# Substitutions in a minibinder against ribosomal RNA small subunit methyltransferase D

The target was ribosomal RNA small subunit methyltransferase D from the Terrabacteria group.

Target sequence: MTRIVAGVAGGRRLRVPPAGTRPTSDRVREALFSMLCARMDFDGIRVLDLYAGSGALGLEALSRGASHALLVESDRKAAAVVRGNIADLGLPGAELRPGTVSSVLSTPPAEPYDLVLSDPPYALDAIQITADLTALTTNNWLYPDALVVVERATRSPETTWPPGFSPQRTRRYGETRIESADYEPR

Starting binder sequence: MTEEERRQRRRQLLRQLIRRIQAFRIDSAALAAARRSGSSSARRLERYVVHDAERIQRLQEKLEELAQ

The two are predicted to dock like this:
């Protein structure tokens, strides 16, 4: 069962993509967003949800006060689920972007982002994760002081942060490892 | 909200506000330098300065609300 934990849509259920996807647990999402809310105010921020799946992370951020969430999803069935969840919740500022993360990040956005949430498939090569992070910096996806969060399996290789990122303490929640870094181009 | 929770929230908002004011000062100085040199970075820095100012305003509003 996947649902929005808190905010204006707290308690609302989310549709999940067909079998073959592994949703982040409600408890891990609660712990993640508790950590995030202690570090930043969500009102008015712009959120980028890479590898959106059901959209749970980006939609949670909107429920908690973000003004915009771009939800990137390449799988057509998962993208349809995201579209349905957006319609069901009615949260302003949700935008589905069909396409691969690499394709989307190759073109600069109209406006940079304050928070990036990346929950790639556990099988995704660590090299691609680093390439995504590099594209964020080279194609101007990030405001200075943006926070970038990468969710991995605890046993996955550690993230290699490109220049410009200041990594924070890694957090573990059972089988899930949360890595984060501030973007400090100054 | 308990009084302890209110005090913790206030400290959190103040810390964020101080960081954003520092960012605003840095970005504003960089913008001024970019304008003097004719650098192509001036448009990007203008966006950063506006963004910093907007976040400062939101944080100030939240601090005022918390004080009521």
């Amino acid at each position: 069962m996947t649902r929005i934990v808190a905010g204006v849509a707290g308690g609302r259920r989310l549709r999940v993509p067909p079998a073959g996807t592994r949703p982040t647990s409600d408890r891990v999402r609660e712990a993640l967003f508790s950590m995030l809310c202690a570090r930043m105010d969500f009102d008015g921020i712009r959120v980028l949800d890479l590898y959106a799946g059901s959209g749970a992370l980006g939609l949670e951020a909107l429920s908690r006060g973000a003004s915009h969430a771009l939800l990137v999803e390449s799988d057509r069935k998962a993208a349809a689920v995201v579209r349905g969840n957006i319609a069901d919740l009615g949260l302003p500022g949700a935008e589905l972007r069909p396409g691969t993360v690499s394709s989307v990040l190759s073109t600069p956005p109209a406006e940079p982002y304050d928070l990036v949430l990346s929950d790639p498939p556990y099988a995704l090569d660590a090299i691609q994760i680093t390439a995504d992070l590099t594209a964020l910096t080279t194609n101007n996806w990030l405001y200075p002081d943006a926070l970038v969060v990468v969710e991995r399996a605890t046993r996955s290789p550690e993230t290699t942060w490109p220049p410009g990122f200041s990594p924070q303490r890694t957090r573990r929640y059972g089988e899930t490892r949360i890595e984060s870094a501030d973007y400090e181009p100054r | 909200m308990t009084e302890e929770e209110r005090r913790q929230r206030r400290r959190q908002l103040l810390r964020q506000l101080i960081r954003r004011i520092q960012a605003f000062r840095i970005d504003s100085a960089a913008l001024a330098a970019a304008r003097r040199s004719g650098s192509s970075s001036a448009r990007r820095l203008e966006r950063y300065v506006v963004h910093d100012a907007e976040r400062i305003q939101r944080l100030q509003e939240k601090l005022e609300e918390l004080a009521q």

All structures and outcomes here were predicted rather than measured, and real binding may differ.

## Q16->F + R47->M

Q16->F + R47->M was expected to strengthen the complex greatly over the starting design. On binder helix 1, Q16 had packed on target M40 and hydrogen-bonded to the D41 backbone, whereas phenylalanine lay across R39, M40 and D41. On helix 2, position 47 shifted from target P112 and Y143 to E111 and P112. Binder R55 traded its salt bridge with target D114 for backbone hydrogen bonds at D41 and D43, and binder L59 reached D41. Broader nonpolar packing may explain the gain, though neither substitution was isolated. This variant became the reference, the design on which further substitutions were made and judged.

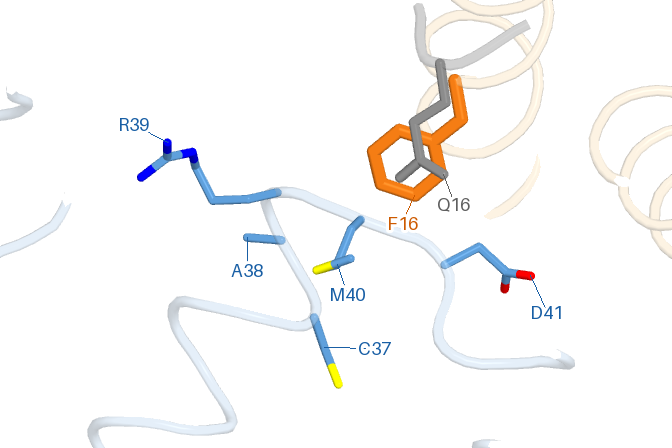
Q16->F beside target C37 through D41, with the old side chain gray, the new one orange and target residues blue. Only one of the repeated predictions is pictured each time, with dashes for its possible hydrogen bonds; the description keeps to bonds found in a majority of the models.

## R58->H

Against the reference, R58->H was predicted to be about equivalent. The helix 2 arginine had formed a salt bridge with target D43 and packed on G44, while histidine only grazed them, suggesting that these contacts were dispensable. The reference stood.

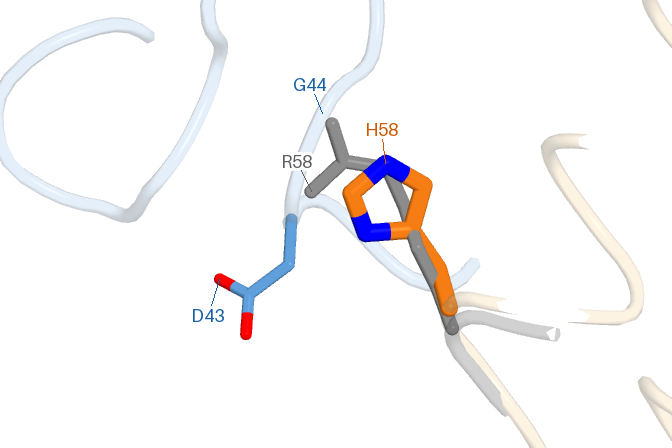
R58->H near target D43 and G44.

## R58->V + L59->R

Introducing R58->V + L59->R lowered predicted binding. V58 packed on target D43 without the salt bridge, and R59 kept little of leucine's contact with target D41. Binder K62 also lost its hold on D41, and binder R20 its bridge to target D145. Disruption around D41 was a plausible cost, despite the new positive charge nearby. Both substitutions were dropped.

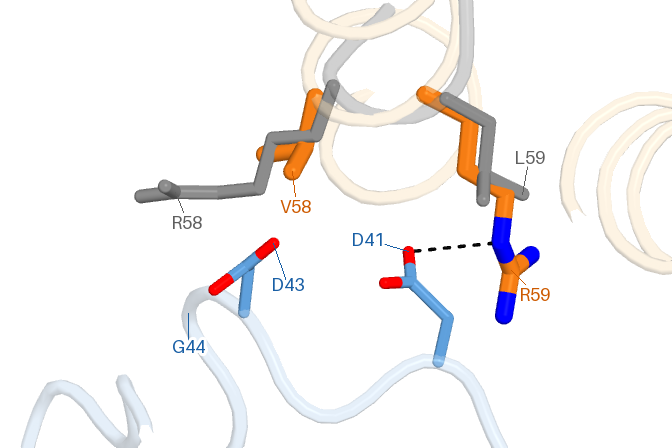
R58->V + L59->R with target D41, D43 and G44.

## I26->W + M47->V

I26->W + M47->V gave a far looser binder in the prediction and was discarded. In the reference, I26 on helix 1 had only brushed target R186, while M47 rested on target E111 and P112. The variant could not be placed reliably on the target, so no contacts showed which substitution was responsible.

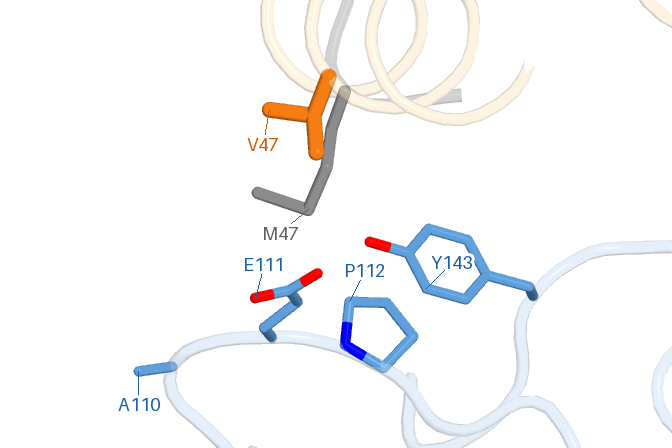
M47->V, with the variant overlaid on the earlier design's pose, near target A110, E111, P112 and Y143.

## E54->R

E54->R was expected to strengthen the complex. The helix 2 glutamate had made no lasting target contact, whereas arginine formed a salt bridge with target E111. Binder R19 also gained one with target D145. Reversing the charge probably suited this acidic surface, and the variant became the reference.

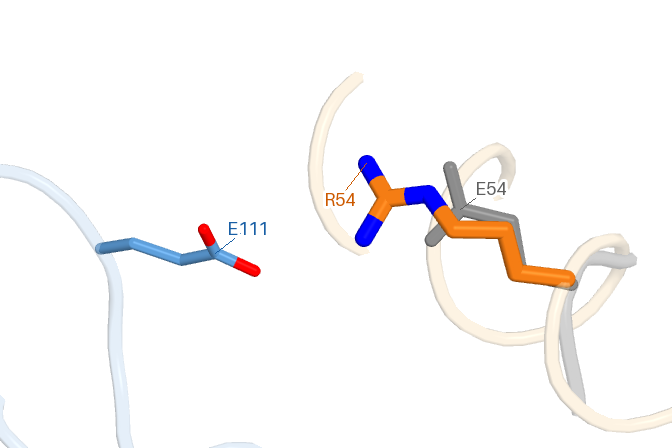
E54->R beside target E111.

## Q12->M

Compared with the reference, Q12->M was modelled as roughly equal. On helix 1, glutamine's hydrogen bond to the target C37 backbone gave way to faint contact with C37 and A38, and binder R9 lost its salt bridge to target D41. Neither interaction appeared essential, but Q12 was retained.

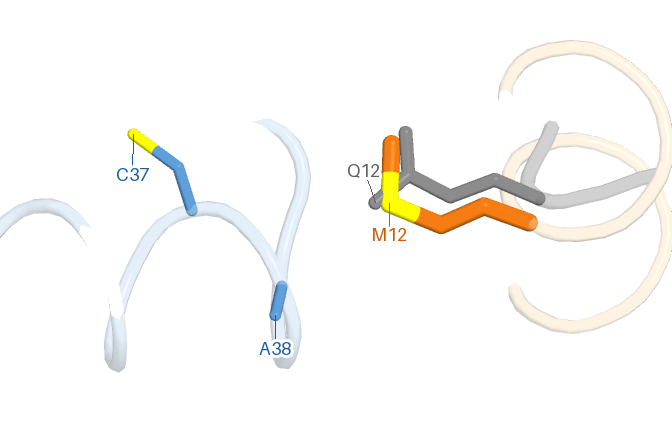
Q12->M next to target C37 and A38.

## M47->T

Introducing M47->T left predicted binding essentially intact. The smaller threonine packed on target Y143 instead of E111 and P112, so one contact may have compensated for the others. The reference kept methionine.

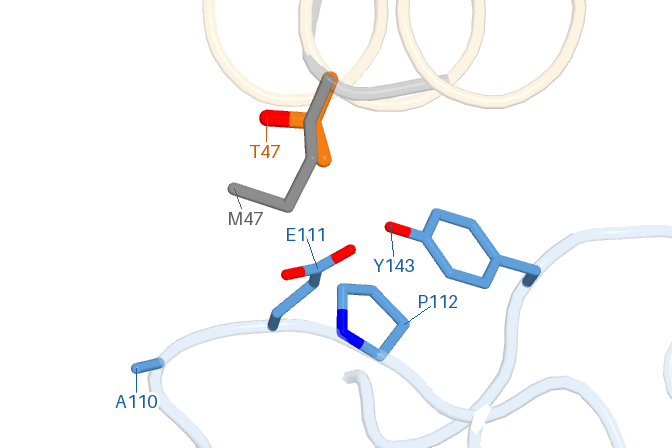
M47->T among target A110, E111, P112 and Y143.

## F16->T + R19->M

F16->T + R19->M was predicted to make a looser binder. F16 had covered target A38 through D41, and its helix 1 neighbor R19 had paired with target D145. Neither replacement held a steady contact, although binder Q12 gained a hydrogen bond to the target A38 backbone. Losing the ring, the charge or both could explain the decline, and the pair was rejected.

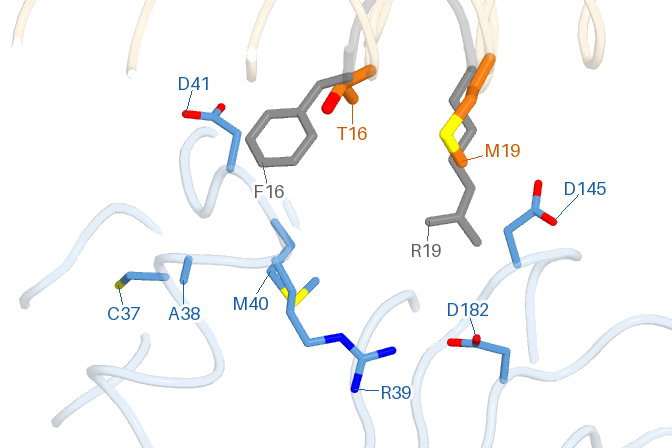
F16->T + R19->M with target C37 through D41, D145 and D182.

## H51->R + R54->E

H51->R + R54->E was expected to weaken the complex. On helix 2, position 51 exchanged a hydrogen bond with target D114 for a salt bridge and stayed against Y143. Restoring glutamate at 54 removed the bridge to target E111, and binder R58 left target G44. The reversion was the likelier cause, since E54->R alone had helped. Neither substitution was kept.

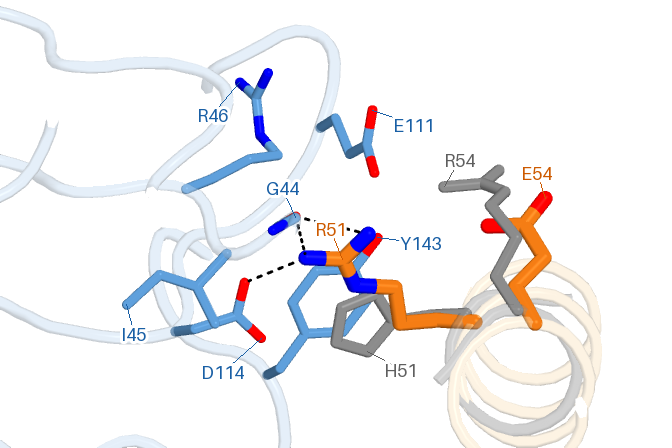
H51->R + R54->E near target G44, E111, D114 and Y143.

## A23->L + V50->E

Set against the reference, A23->L + V50->E was computed to be about equivalent. On helix 1, A23 had skimmed target D145 and R186. Leucine packed on D145, but binder R20 lost its bridge to that residue, possibly offsetting any gain. Position 50 on helix 2 made no stable target contact in either form. The reference was unchanged.

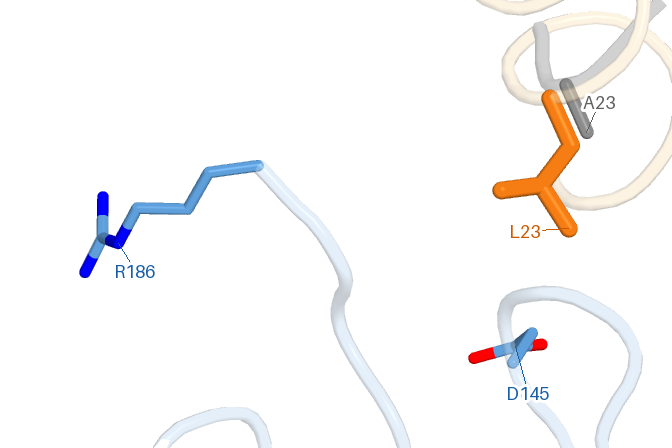
A23->L beside target D145 and R186.

## L13->K

Introducing L13->K reduced predicted binding. The helix 1 leucine had lightly touched target D41, while lysine hydrogen-bonded to the backbone of C37 and M40. However, binder R9 and R19 lost their bridges to target D41 and D145, and binder F16 slipped off target A38. The new bonds apparently did not repay this disturbance, so L13 stayed.

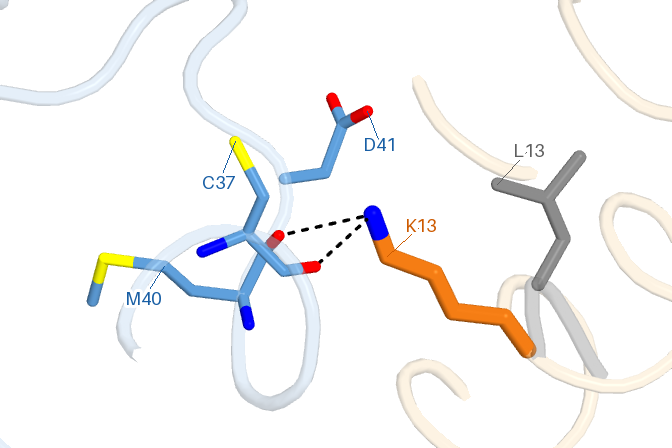
L13->K with target C37, M40 and D41.

## F16->I + R20->Y

F16->I + R20->Y made the modelled binder far looser. Isoleucine reached only M40 of the target stretch that phenylalanine had covered. Tyrosine, also on helix 1, found no steady partner, and the bridges from binder R19 and R20 to target D145 both disappeared. Reduced packing and lost charge pairing may both have contributed. The variant was set aside.

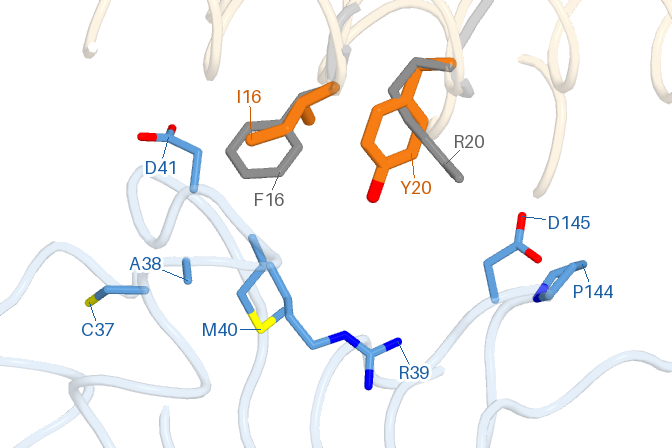
F16->I + R20->Y against target C37 through D41, P144 and D145.

## R44->L + L59->F

R44->L + L59->F was expected to leave the complex about as strong. On helix 2, L44 packed on target N140, which arginine had scarcely reached, and F59 took over leucine's contact with target D41. Binder F16 lost contact with target A38. The added nonpolar surface brought no evident benefit and was not carried forward.

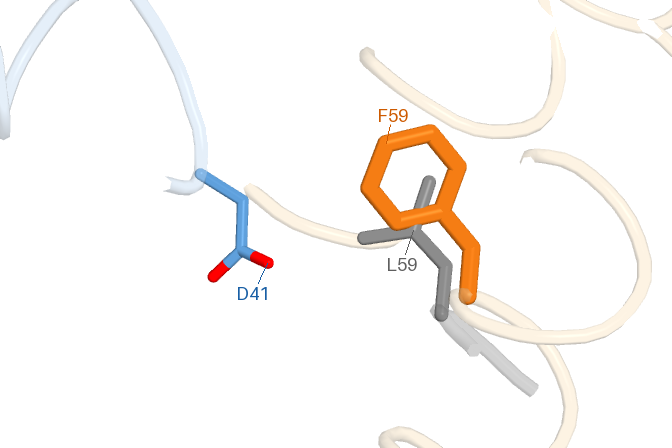
L59->F beside target D41.

## L59->M

Relative to the reference, L59->M was predicted to be comparable. Methionine packed on target D41 as leucine had, while binder L13 gained packing there and binder K62 lost it. Position 59 seemed to accept several nonpolar shapes, and leucine remained.

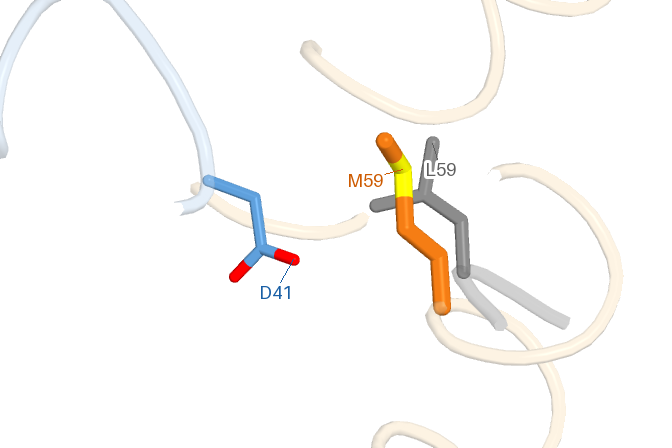
L59->M next to target D41.

## A23->V + R55->M

Introducing A23->V + R55->M raised predicted binding. Valine firmed up alanine's marginal contact with target D145, while position 55 on helix 2 gave up a salt bridge with target D114 to pack on G44. Binder R20 switched from target D145 to D114, and binder R19 added a bridge to target D182. Binder D27 and R54 lost their bridges to target R186 and E111. Closer packing and rearranged charge pairs may have outweighed those losses, though neither substitution could be credited alone. The variant became the reference.

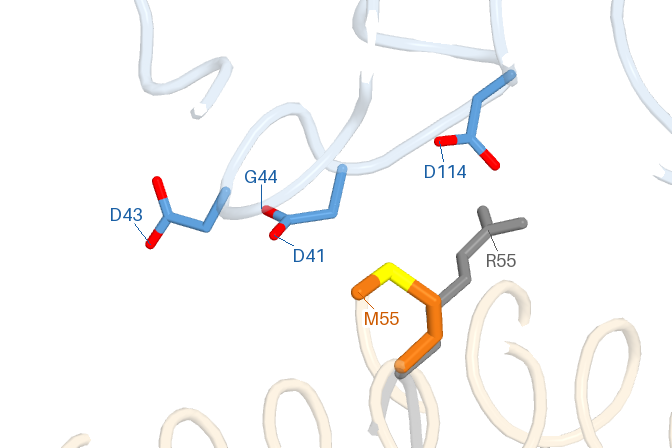
R55->M among target D41, D43, G44 and D114.

## L13->H + R19->E

L13->H + R19->E was predicted to make a much looser binder, and no dependable bound arrangement emerged. L13 had only grazed target D41, but R19 had bridged target D145 and D182 while lying against the like-charged R39. Glutamate was plausibly repelled by those aspartates, although histidine may also have interfered. Both substitutions were dropped.

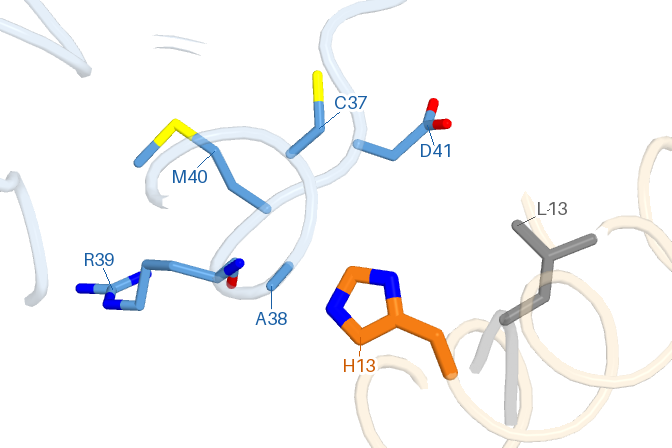
L13->H, with the variant superimposed on the earlier design's pose, near target C37 through D41.

## R15->H + Y48->V

R15->H + Y48->V was expected to leave the complex largely unchanged. Position 15 on helix 1 lost only a slight contact with target A38. On helix 2, valine packed on target Y143 and P144 as tyrosine had, suggesting that a ring was unnecessary there. The reference stood.

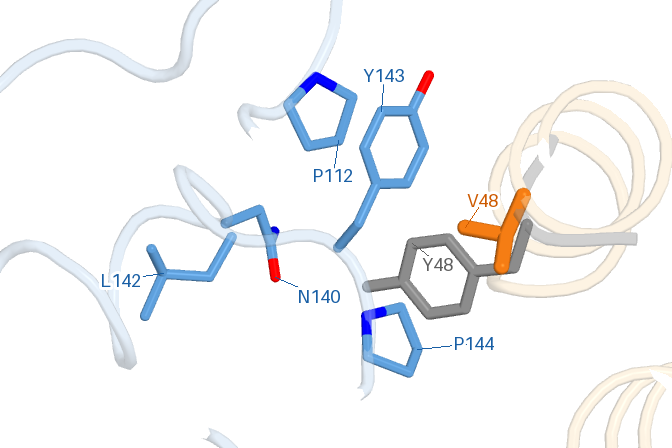
Y48->V with target P112, N140, L142, Y143 and P144.

## R20->K

Against the reference, R20->K was computed to be about level. Lysine paired with target D145 where arginine had paired with D114, so a positive charge seemed able to use either partner. R20 was kept.

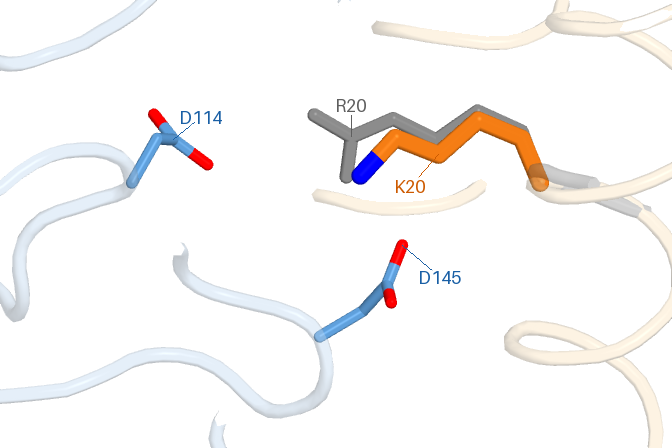
R20->K near target D114 and D145.

## The final design and what the predictions favored

The best design carried Q16->F + A23->V + R47->M + E54->R + R55->M. It was predicted to bind far better than the start, with a confidently modelled interface.

Final binder sequence: MTEEERRQRRRQLLRFLIRRIQVFRIDSAALAAARRSGSSSARRLEMYVVHDARMIQRLQEKLEELAQ

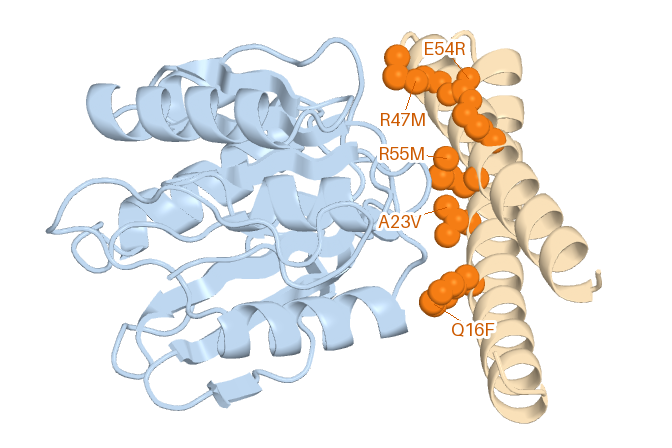
The whole final complex, with the target pale blue, the binder pale orange and side chains that differ from the start as orange spheres.

The predictions favored nonpolar packing on the target's loops, flanked by positive charges facing its acidic residues. On binder helix 1, that meant an aromatic F16 across target A38 through D41, R19 toward target D145 and D182, and arginine or lysine at 20. Positions 16 and 19 were only ever changed alongside others, so their individual importance remained an inference.

Nonpolar V23 and M55 were favored as a pair, and arginine was preferred to glutamate at 54, although its salt bridge did not persist. Binder H51 held target D114 and Y143, while binder K62 paired with target D41 and D43. Binder position 59 accepted leucine, methionine or phenylalanine, and positions 12, 47, 48 and 58 each tolerated a replacement.

The predictions disfavored lysine at binder position 13, along with combinations that shrank F16, removed the positive charge at 19 or 20, or joined V58 with R59 or W26 with V47. A new contact was no guarantee of improvement, particularly when it displaced existing ones.